The target was AriR, a two-component-system connector protein from Enterobacterales.

Target sequence: MDSGEDDNEKILELIGSIARKLLSQKGIARKDDLINALEFLSKSTADPRVRENSIRAIQMLSDRIH

Starting nanobody binder, numbered sequentially along the chain: QVQLQESGGGLVQAGGSLRLSCAASRSISRFSTLNWYRQPPGMQRELVATILSFGFTMYADSVKGRFTISRDRARNTVYLQMNSLKPEDTGVYYCNARRRRSGSTEATDYWGQGTQVTVSS

This is the structural model for those sequences.
Amino acid sequence: MDSGEDDNEKILELIGSIARKLLSQKGIARKDDLINALEFLSKSTADPRVRENSIRAIQMLSDRIH
Amino acid sequence: QVQLQESGGGLVQAGGSLRLSCAASRSISRFSTLNWYRQPPGMQRELVATILSFGFTMYADSVKGRFTISRDRARNTVYLQMNSLKPEDTGVYYCNARRRRSGSTEATDYWGQGTQVTVSS
Repeated sequence: MDSGEDDNEKILELIGSIARKLLSQKGIARKDDLINALEFLSKSTADPRVRENSIRAIQMLSDRIH
Repeated sequence: QVQLQESGGGLVQAGGSLRLSCAASRSISRFSTLNWYRQPPGMQRELVATILSFGFTMYADSVKGRFTISRDRARNTVYLQMNSLKPEDTGVYYCNARRRRSGSTEATDYWGQGTQVTVSS
């Protein structure tokens, strides 16, 4: 269960990194934009950890803002 | 109910350039993302570029710096500018439009029929 907390921290870091890129480029980081960017990562990456973290990030965003 | 039509494929020598176009039968502003995929011979279809609804772009590592996705909302067209082409870029290129309801993980995909790109050495 300690590894699950480390995974959550990595998921939040991933969300934060994408949000910063969206804000710097467009000044807006809406939930749907984050989800769409994470979806790209999940479909374009060869790294299974990045894929899983992206999927979990999408789930986290969908649950918390709804 | 959404039709996508790709064009601009063909045969080109390594180092060359091609510009693909994808014309949509409906306004491209309604989609969450507009995407280009490719399917190399004997391989699975892979996502190479995306443009989000407000213009943010993302690329697969294999095409970064060489490919540029763009759109023209007035013409309902998505483009893929492909520069510095390599033989490994050979494949069928598909346009994809994806619509997600706000706050949902559910999405609908619309696909074009594909356009062949062949890069010879």

All structures and outcomes here were computed, and none was checked by experiment.

The first step paired L52->R and Y59->K in the binder's CDR2, and together they were predicted to diminish binding. L52 had rested against target N36, while Y59 had only grazed target F40. The variant could not be placed on the target with confidence, so its contacts could not be read and neither edit could be singled out. The starting design remained the parent.

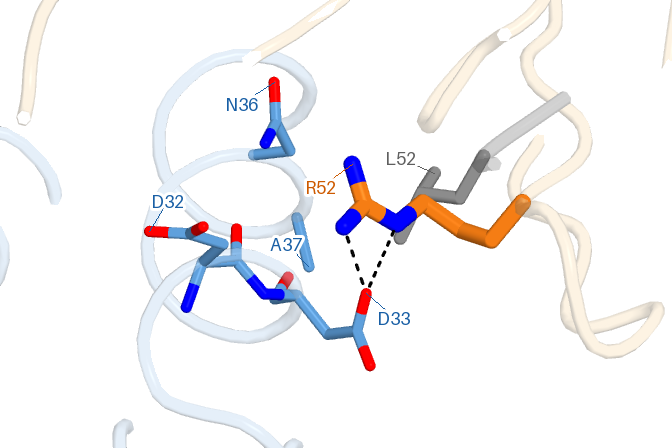
L52->R is shown near target D32, D33, N36 and A37, with the old side chain in gray, the new one in orange and target residues in blue. These views use one predicted model apiece and draw its polar contacts as dashes; the text follows the consensus of the predictions, so the two can differ.

F54->S, also in CDR2, was predicted to boost binding. The phenylalanine had packed against target L22, K26 and D33, with a backbone hydrogen bond to K26, whereas serine only brushed K26 and D33. Losing contacts does not explain a gain, but a large hydrophobic ring may have been a poor neighbor for these charged residues. The S54 design became the parent.

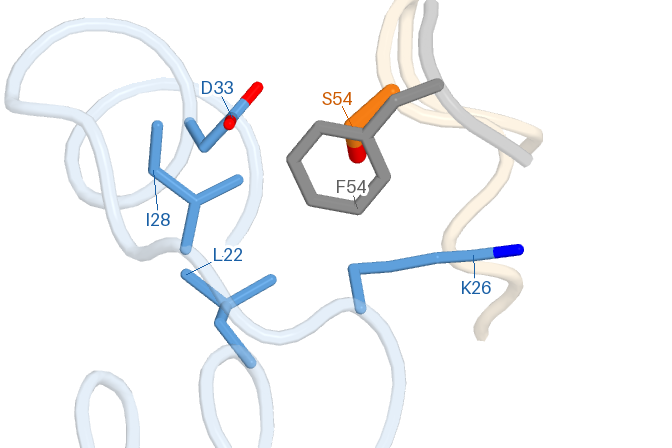
F54->S is shown with target L22, K26, I28 and D33.

In CDR1, S32->Q was expected to hurt badly. The binder's serine had made only slight contact with target N36, and with glutamine there was no reliable model of the complex. The longer side chain may have crowded the interface or disturbed its own loop. The edit was dropped.

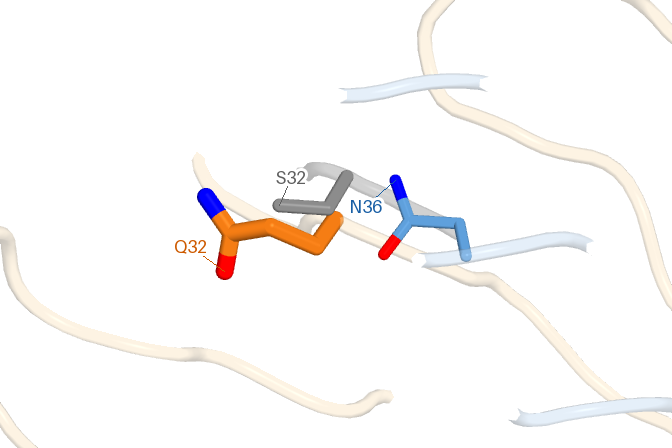
S32->Q is shown beside target N36.

The next step, Y59->L, left predicted binding essentially unchanged. Leucine skimmed target F40 just as tyrosine had, and the loss of packing between binder R98 and target E39 carried no evident cost. The tyrosine's ring and hydroxyl seemed to contribute little here, and the parent was kept.

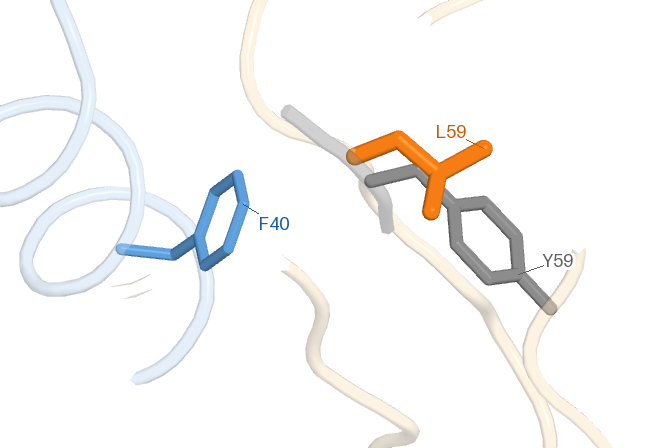
Y59->L is shown beside target F40.

S54->D was expected neither to help nor to hurt. Aspartate replaced serine's faint contacts with a salt bridge to target K26, but it also put negative charge near target D33. Binder L47 gained a backbone hydrogen bond with target K43, while binder T33, L52 and F56 lost packing on target N36, D33 and K21, respectively. The gains and losses plausibly cancelled, and S54 stayed.

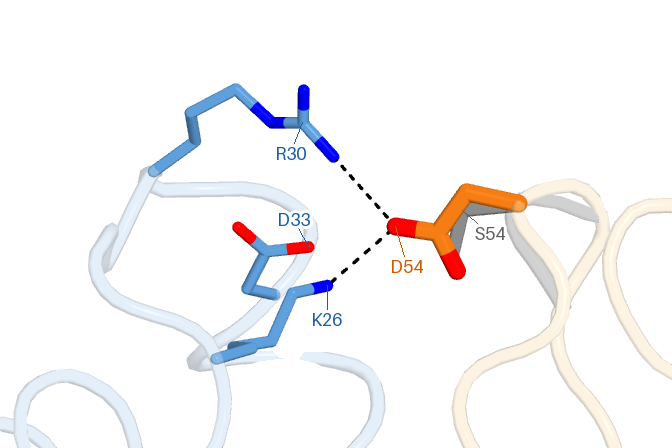
S54->D is shown with target K26, R30 and D33, with the old binder laid onto the new pose.

One position along CDR2, G55->K was predicted to diminish binding. Both residues lay at the edge of contact with target K26, so the contacts offered no clear explanation. A long, positively charged side chain may have been unwelcome near another lysine. The parent kept its glycine.

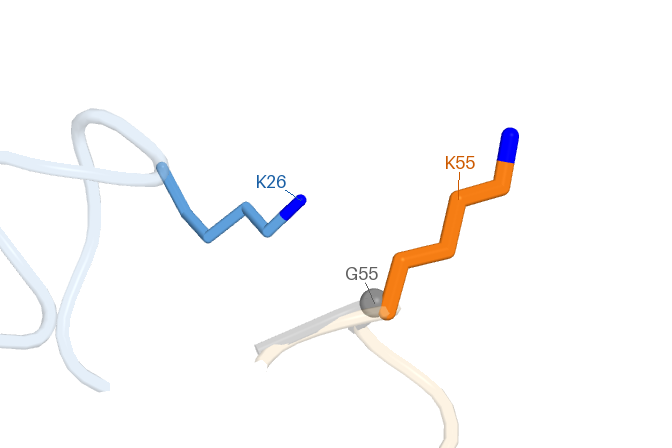
G55->K is shown beside target K26.

R100->L, in CDR3, was predicted to diminish binding sharply. The arginine had packed against target I35, hydrogen-bonded to N36 and formed a salt bridge with E39. Leucine could offer hydrophobic packing but neither polar interaction, which probably explains why the variant found no dependable pose. It was discarded.

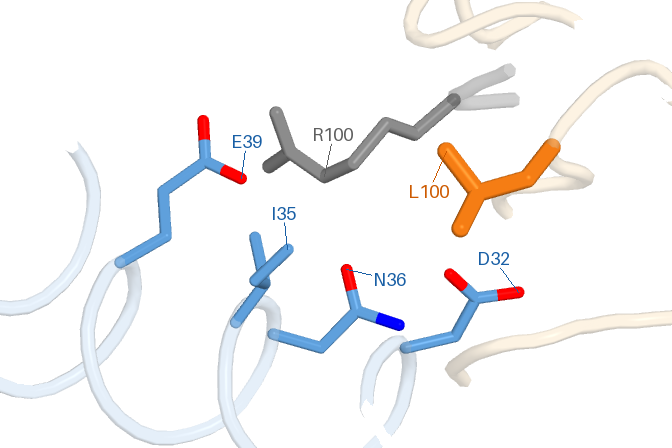
R100->L is shown with target D32, I35, N36 and E39.

Further along CDR3, T105->A was expected to help. Threonine had lightly touched target I58 and S62, and alanine did the same while also grazing E39. Binder G103 gained a backbone-to-backbone hydrogen bond with target D63. The smaller side chain may have let the loop settle differently, though these modest changes did not establish a cause. This design, carrying S54 and A105, became the parent.

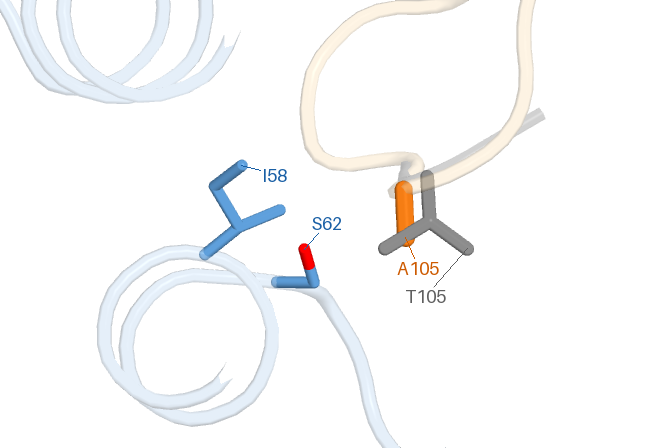
T105->A is shown with target I58 and S62.

The following step, R100->K, was expected to hurt. Lysine preserved the hydrogen bond to target N36 and the salt bridge with E39, but lost the packing on I35. Nearby, binder R98 stopped packing against target E39, and binder S102 and G103 lost their hydrogen bonds to target D32. Charge alone appeared insufficient, perhaps because arginine's longer reach and broad, flat tip also helped position the loop. R100 was retained.

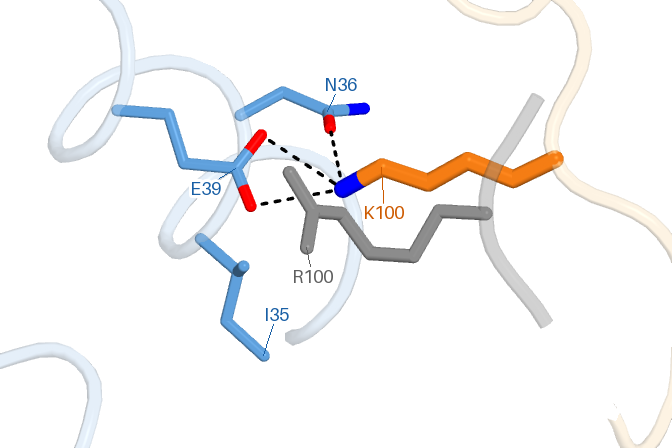
R100->K is shown with target I35, N36 and E39.

With R100->V, the prediction was for greatly diminished binding. Short, branched and nonpolar, valine had no way to replace arginine's bonds to target N36 and E39, and the model produced no trustworthy complex. Alongside leucine and lysine, this suggested that losing the charged tip cost much more than changing its shape. The parent stood.

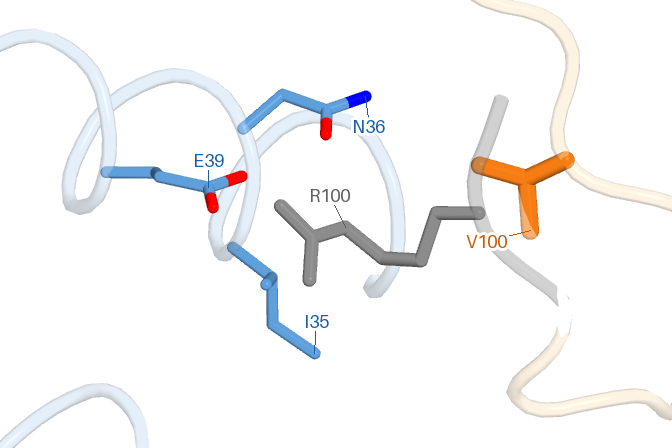
R100->V is shown with target I35, N36 and E39.

Back in CDR2, S54->Y was predicted to diminish binding. In place of serine's light contact with target K26 and D33, tyrosine reached to target R30, packing against it and forming a hydrogen bond. As with phenylalanine, the added contacts did not translate into a better prediction, which suggested that an aromatic ring suited this site poorly. The edit was not kept.

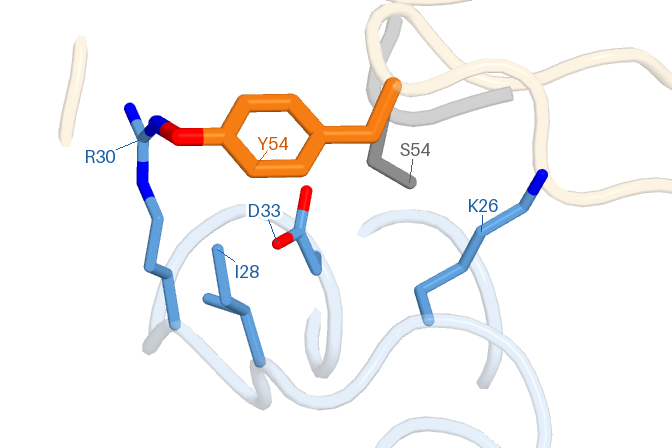
S54->Y is shown with target K26, I28, R30 and D33.

F56->Y and Y59->L, made together in CDR2, had no appreciable effect on predicted binding. Y56 lay against target K21, L22 and Q25 as phenylalanine had, and L59 again only skimmed target F40. Since Y59->L alone had been neutral on an earlier parent, the added hydroxyl at 56 was probably neutral too, with the ring still providing the packing. Neither edit was carried forward.

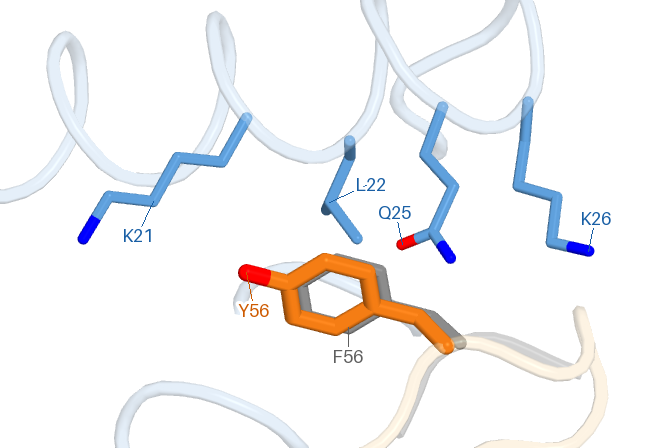
F56->Y is shown with target K21, L22, Q25 and K26.

The next step combined S54->N with A105->T, a return to the original threonine, and the pair was predicted to boost binding. Where serine had scarcely engaged the target, N54 made a backbone hydrogen bond to K26 and a hydrogen bond to D33. Asparagine is close to aspartate in size, but its neutral amide can donate a hydrogen bond to an acid without being repelled. T105 kept alanine's marginal contacts with target E39, I58 and S62, and the bond between binder G103 and target D63 disappeared. Binder L52 gained packing on target A37, while binder R100 gained a salt bridge with target D32 and a hydrogen bond to its backbone. Both edits entered the new parent.

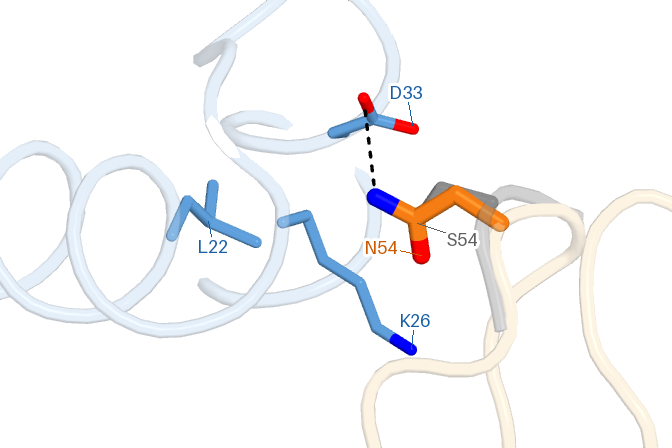
S54->N is shown with target L22, K26 and D33.

G55->S with Y59->V was expected to make little difference. The new CDR2 residues stayed on the fringes of target K26 and F40, respectively, although binder L52 lost its packing on target A37. At least in this pairing, position 55 accepted a small neutral side chain, so glycine did not seem essential. The parent was unchanged.

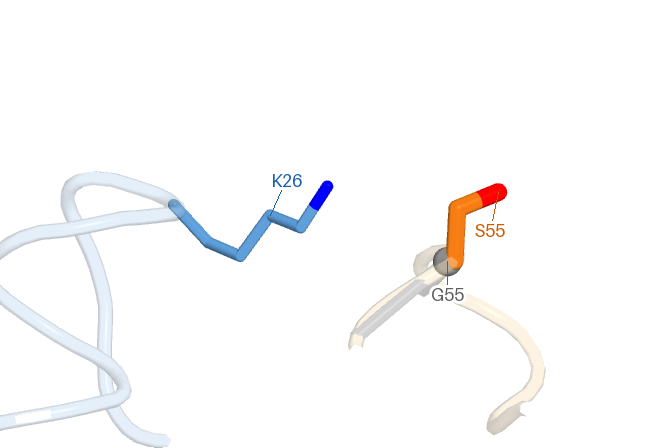
G55->S is shown beside target K26.

Also in CDR2, L52->E was expected to hurt. Leucine had packed against target D33, N36 and A37. Glutamate still lay against N36, hydrogen-bonded to it and formed a salt bridge with target K26, but brought like charge close to D33. Binder N54 lost its hydrogen bond to D33, and binder T33 and F56 lost packing on target N36 and K21, respectively. New contacts from binder L47 to target K43 and from binder M58 to target N36 evidently did not compensate. Repulsion and the loss of leucine's fit were both plausible causes, and L52 stayed.

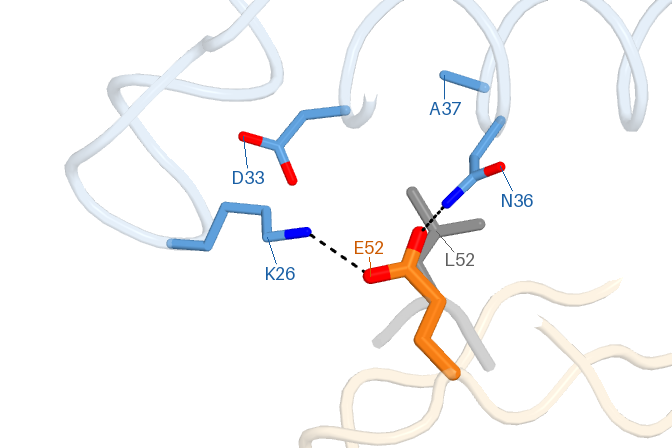
L52->E is shown with target K26, D33, N36 and A37.

Predicted binding held about level after T105->S in CDR3. Serine grazed target I58 and S62 but no longer E39. The backbone bond from binder G103 to target D63 returned, while binder R100 lost its salt bridge and hydrogen bond with target D32. The loop seemed able to trade one arrangement for the other at little cost, so the D63 bond was no guarantee of a gain. The parent kept T105.

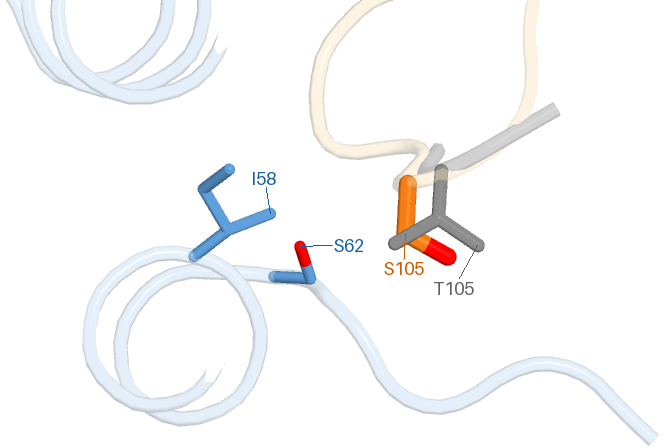
T105->S is shown with target I58 and S62.

L52->T was predicted to diminish binding. The shorter threonine kept the packing on target N36 but gave up leucine's contacts with D33 and A37. Binder F56 lost target K21 and picked up A29 and D33, binder T57 gained a backbone hydrogen bond to target Q25, and binder R100 lost its bonds to target D32. Since threonine added no charge, the result suggested that leucine's size and hydrophobic surface mattered in themselves. The edit was set aside.

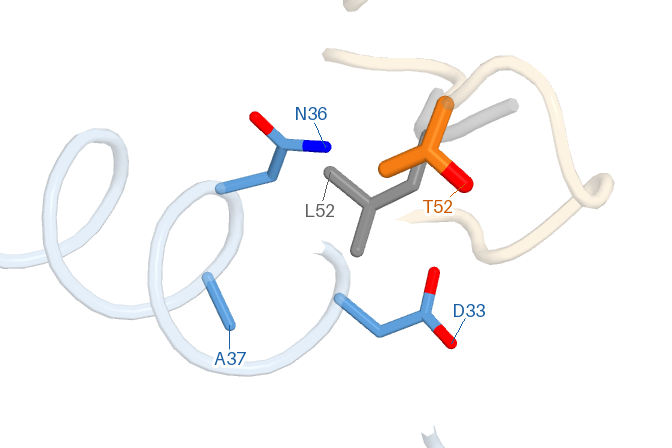
L52->T is shown with target D33, N36 and A37.

S102->V, in CDR3, was expected to hurt. Serine had hydrogen-bonded to target D32, whereas valine, lacking a hydroxyl, made no consistent contact with the target. Binder R100 also lost its bonds to D32, and binder L52 its packing on target A37. Those secondary losses had each been tolerated in other steps, leaving the missing serine bond as the likeliest cause. S102 was retained.

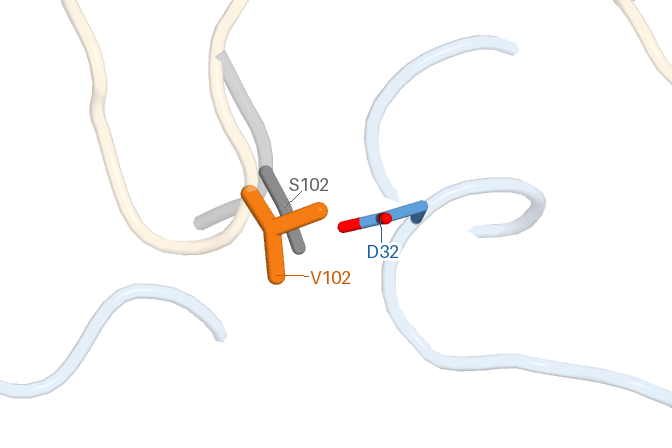
S102->V is shown beside target D32.

The best design overall was the parent produced by S54->N and A105->T. It had a confidently modelled interface and was predicted to boost binding greatly over the start. Because position 105 had returned to threonine, the only net edit was F54->N, which therefore accounted for the overall predicted gain.

Final binder sequence: QVQLQESGGGLVQAGGSLRLSCAASRSISRFSTLNWYRQPPGMQRELVATILSNGFTMYADSVKGRFTISRDRARNTVYLQMNSLKPEDTGVYYCNARRRRSGSTEATDYWGQGTQVTVSS

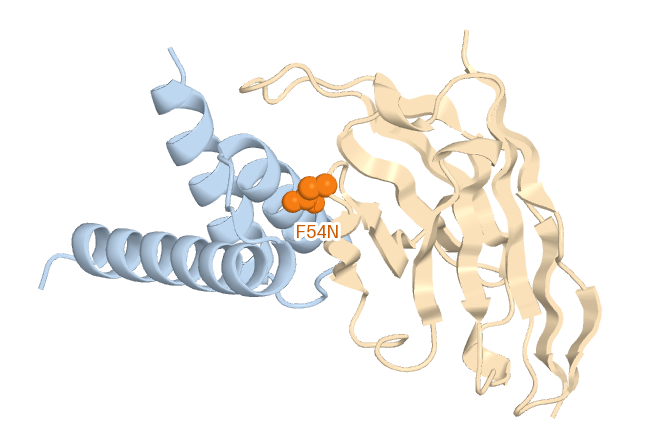
The whole final complex is shown with the target in pale blue, the binder in pale orange and the side chain that differs from the start, N54, as orange spheres.

The predictions favored a binder that met the target's helical face with hydrophobic packing and well-placed polar groups. In CDR2, they favored a small, neutral hydrogen-bonding residue at 54, with asparagine best beside target K26 and D33, and leucine at 52 against target D33, N36 and A37. Either phenylalanine or tyrosine appeared to serve at 56, over target K21, L22 and Q25. In CDR3, they favored arginine at 100, spanning target D32, I35 and N36, and serine at 102 for its hydrogen bond to target D32, which the backbone of binder G103 also engaged. Binder L47, T50 and M58 around target F40, binder T33 against target N36, and the salt bridge from binder R98 to target E39 completed the modelled interface, though none of these binder residues was varied.

On the binder, the predictions argued against aromatic rings at 54, glutamate or threonine at 52, lysine at 55, glutamine at 32, valine at 102 and, most strongly along with that glutamine, nonpolar replacements for R100, where even lysine fell short. Positions 59 and 105 offered more freedom, accepting aliphatic and small side chains, respectively. Acidic residues aimed at target K26 brought no predicted gain, probably because target D33 lay so close by.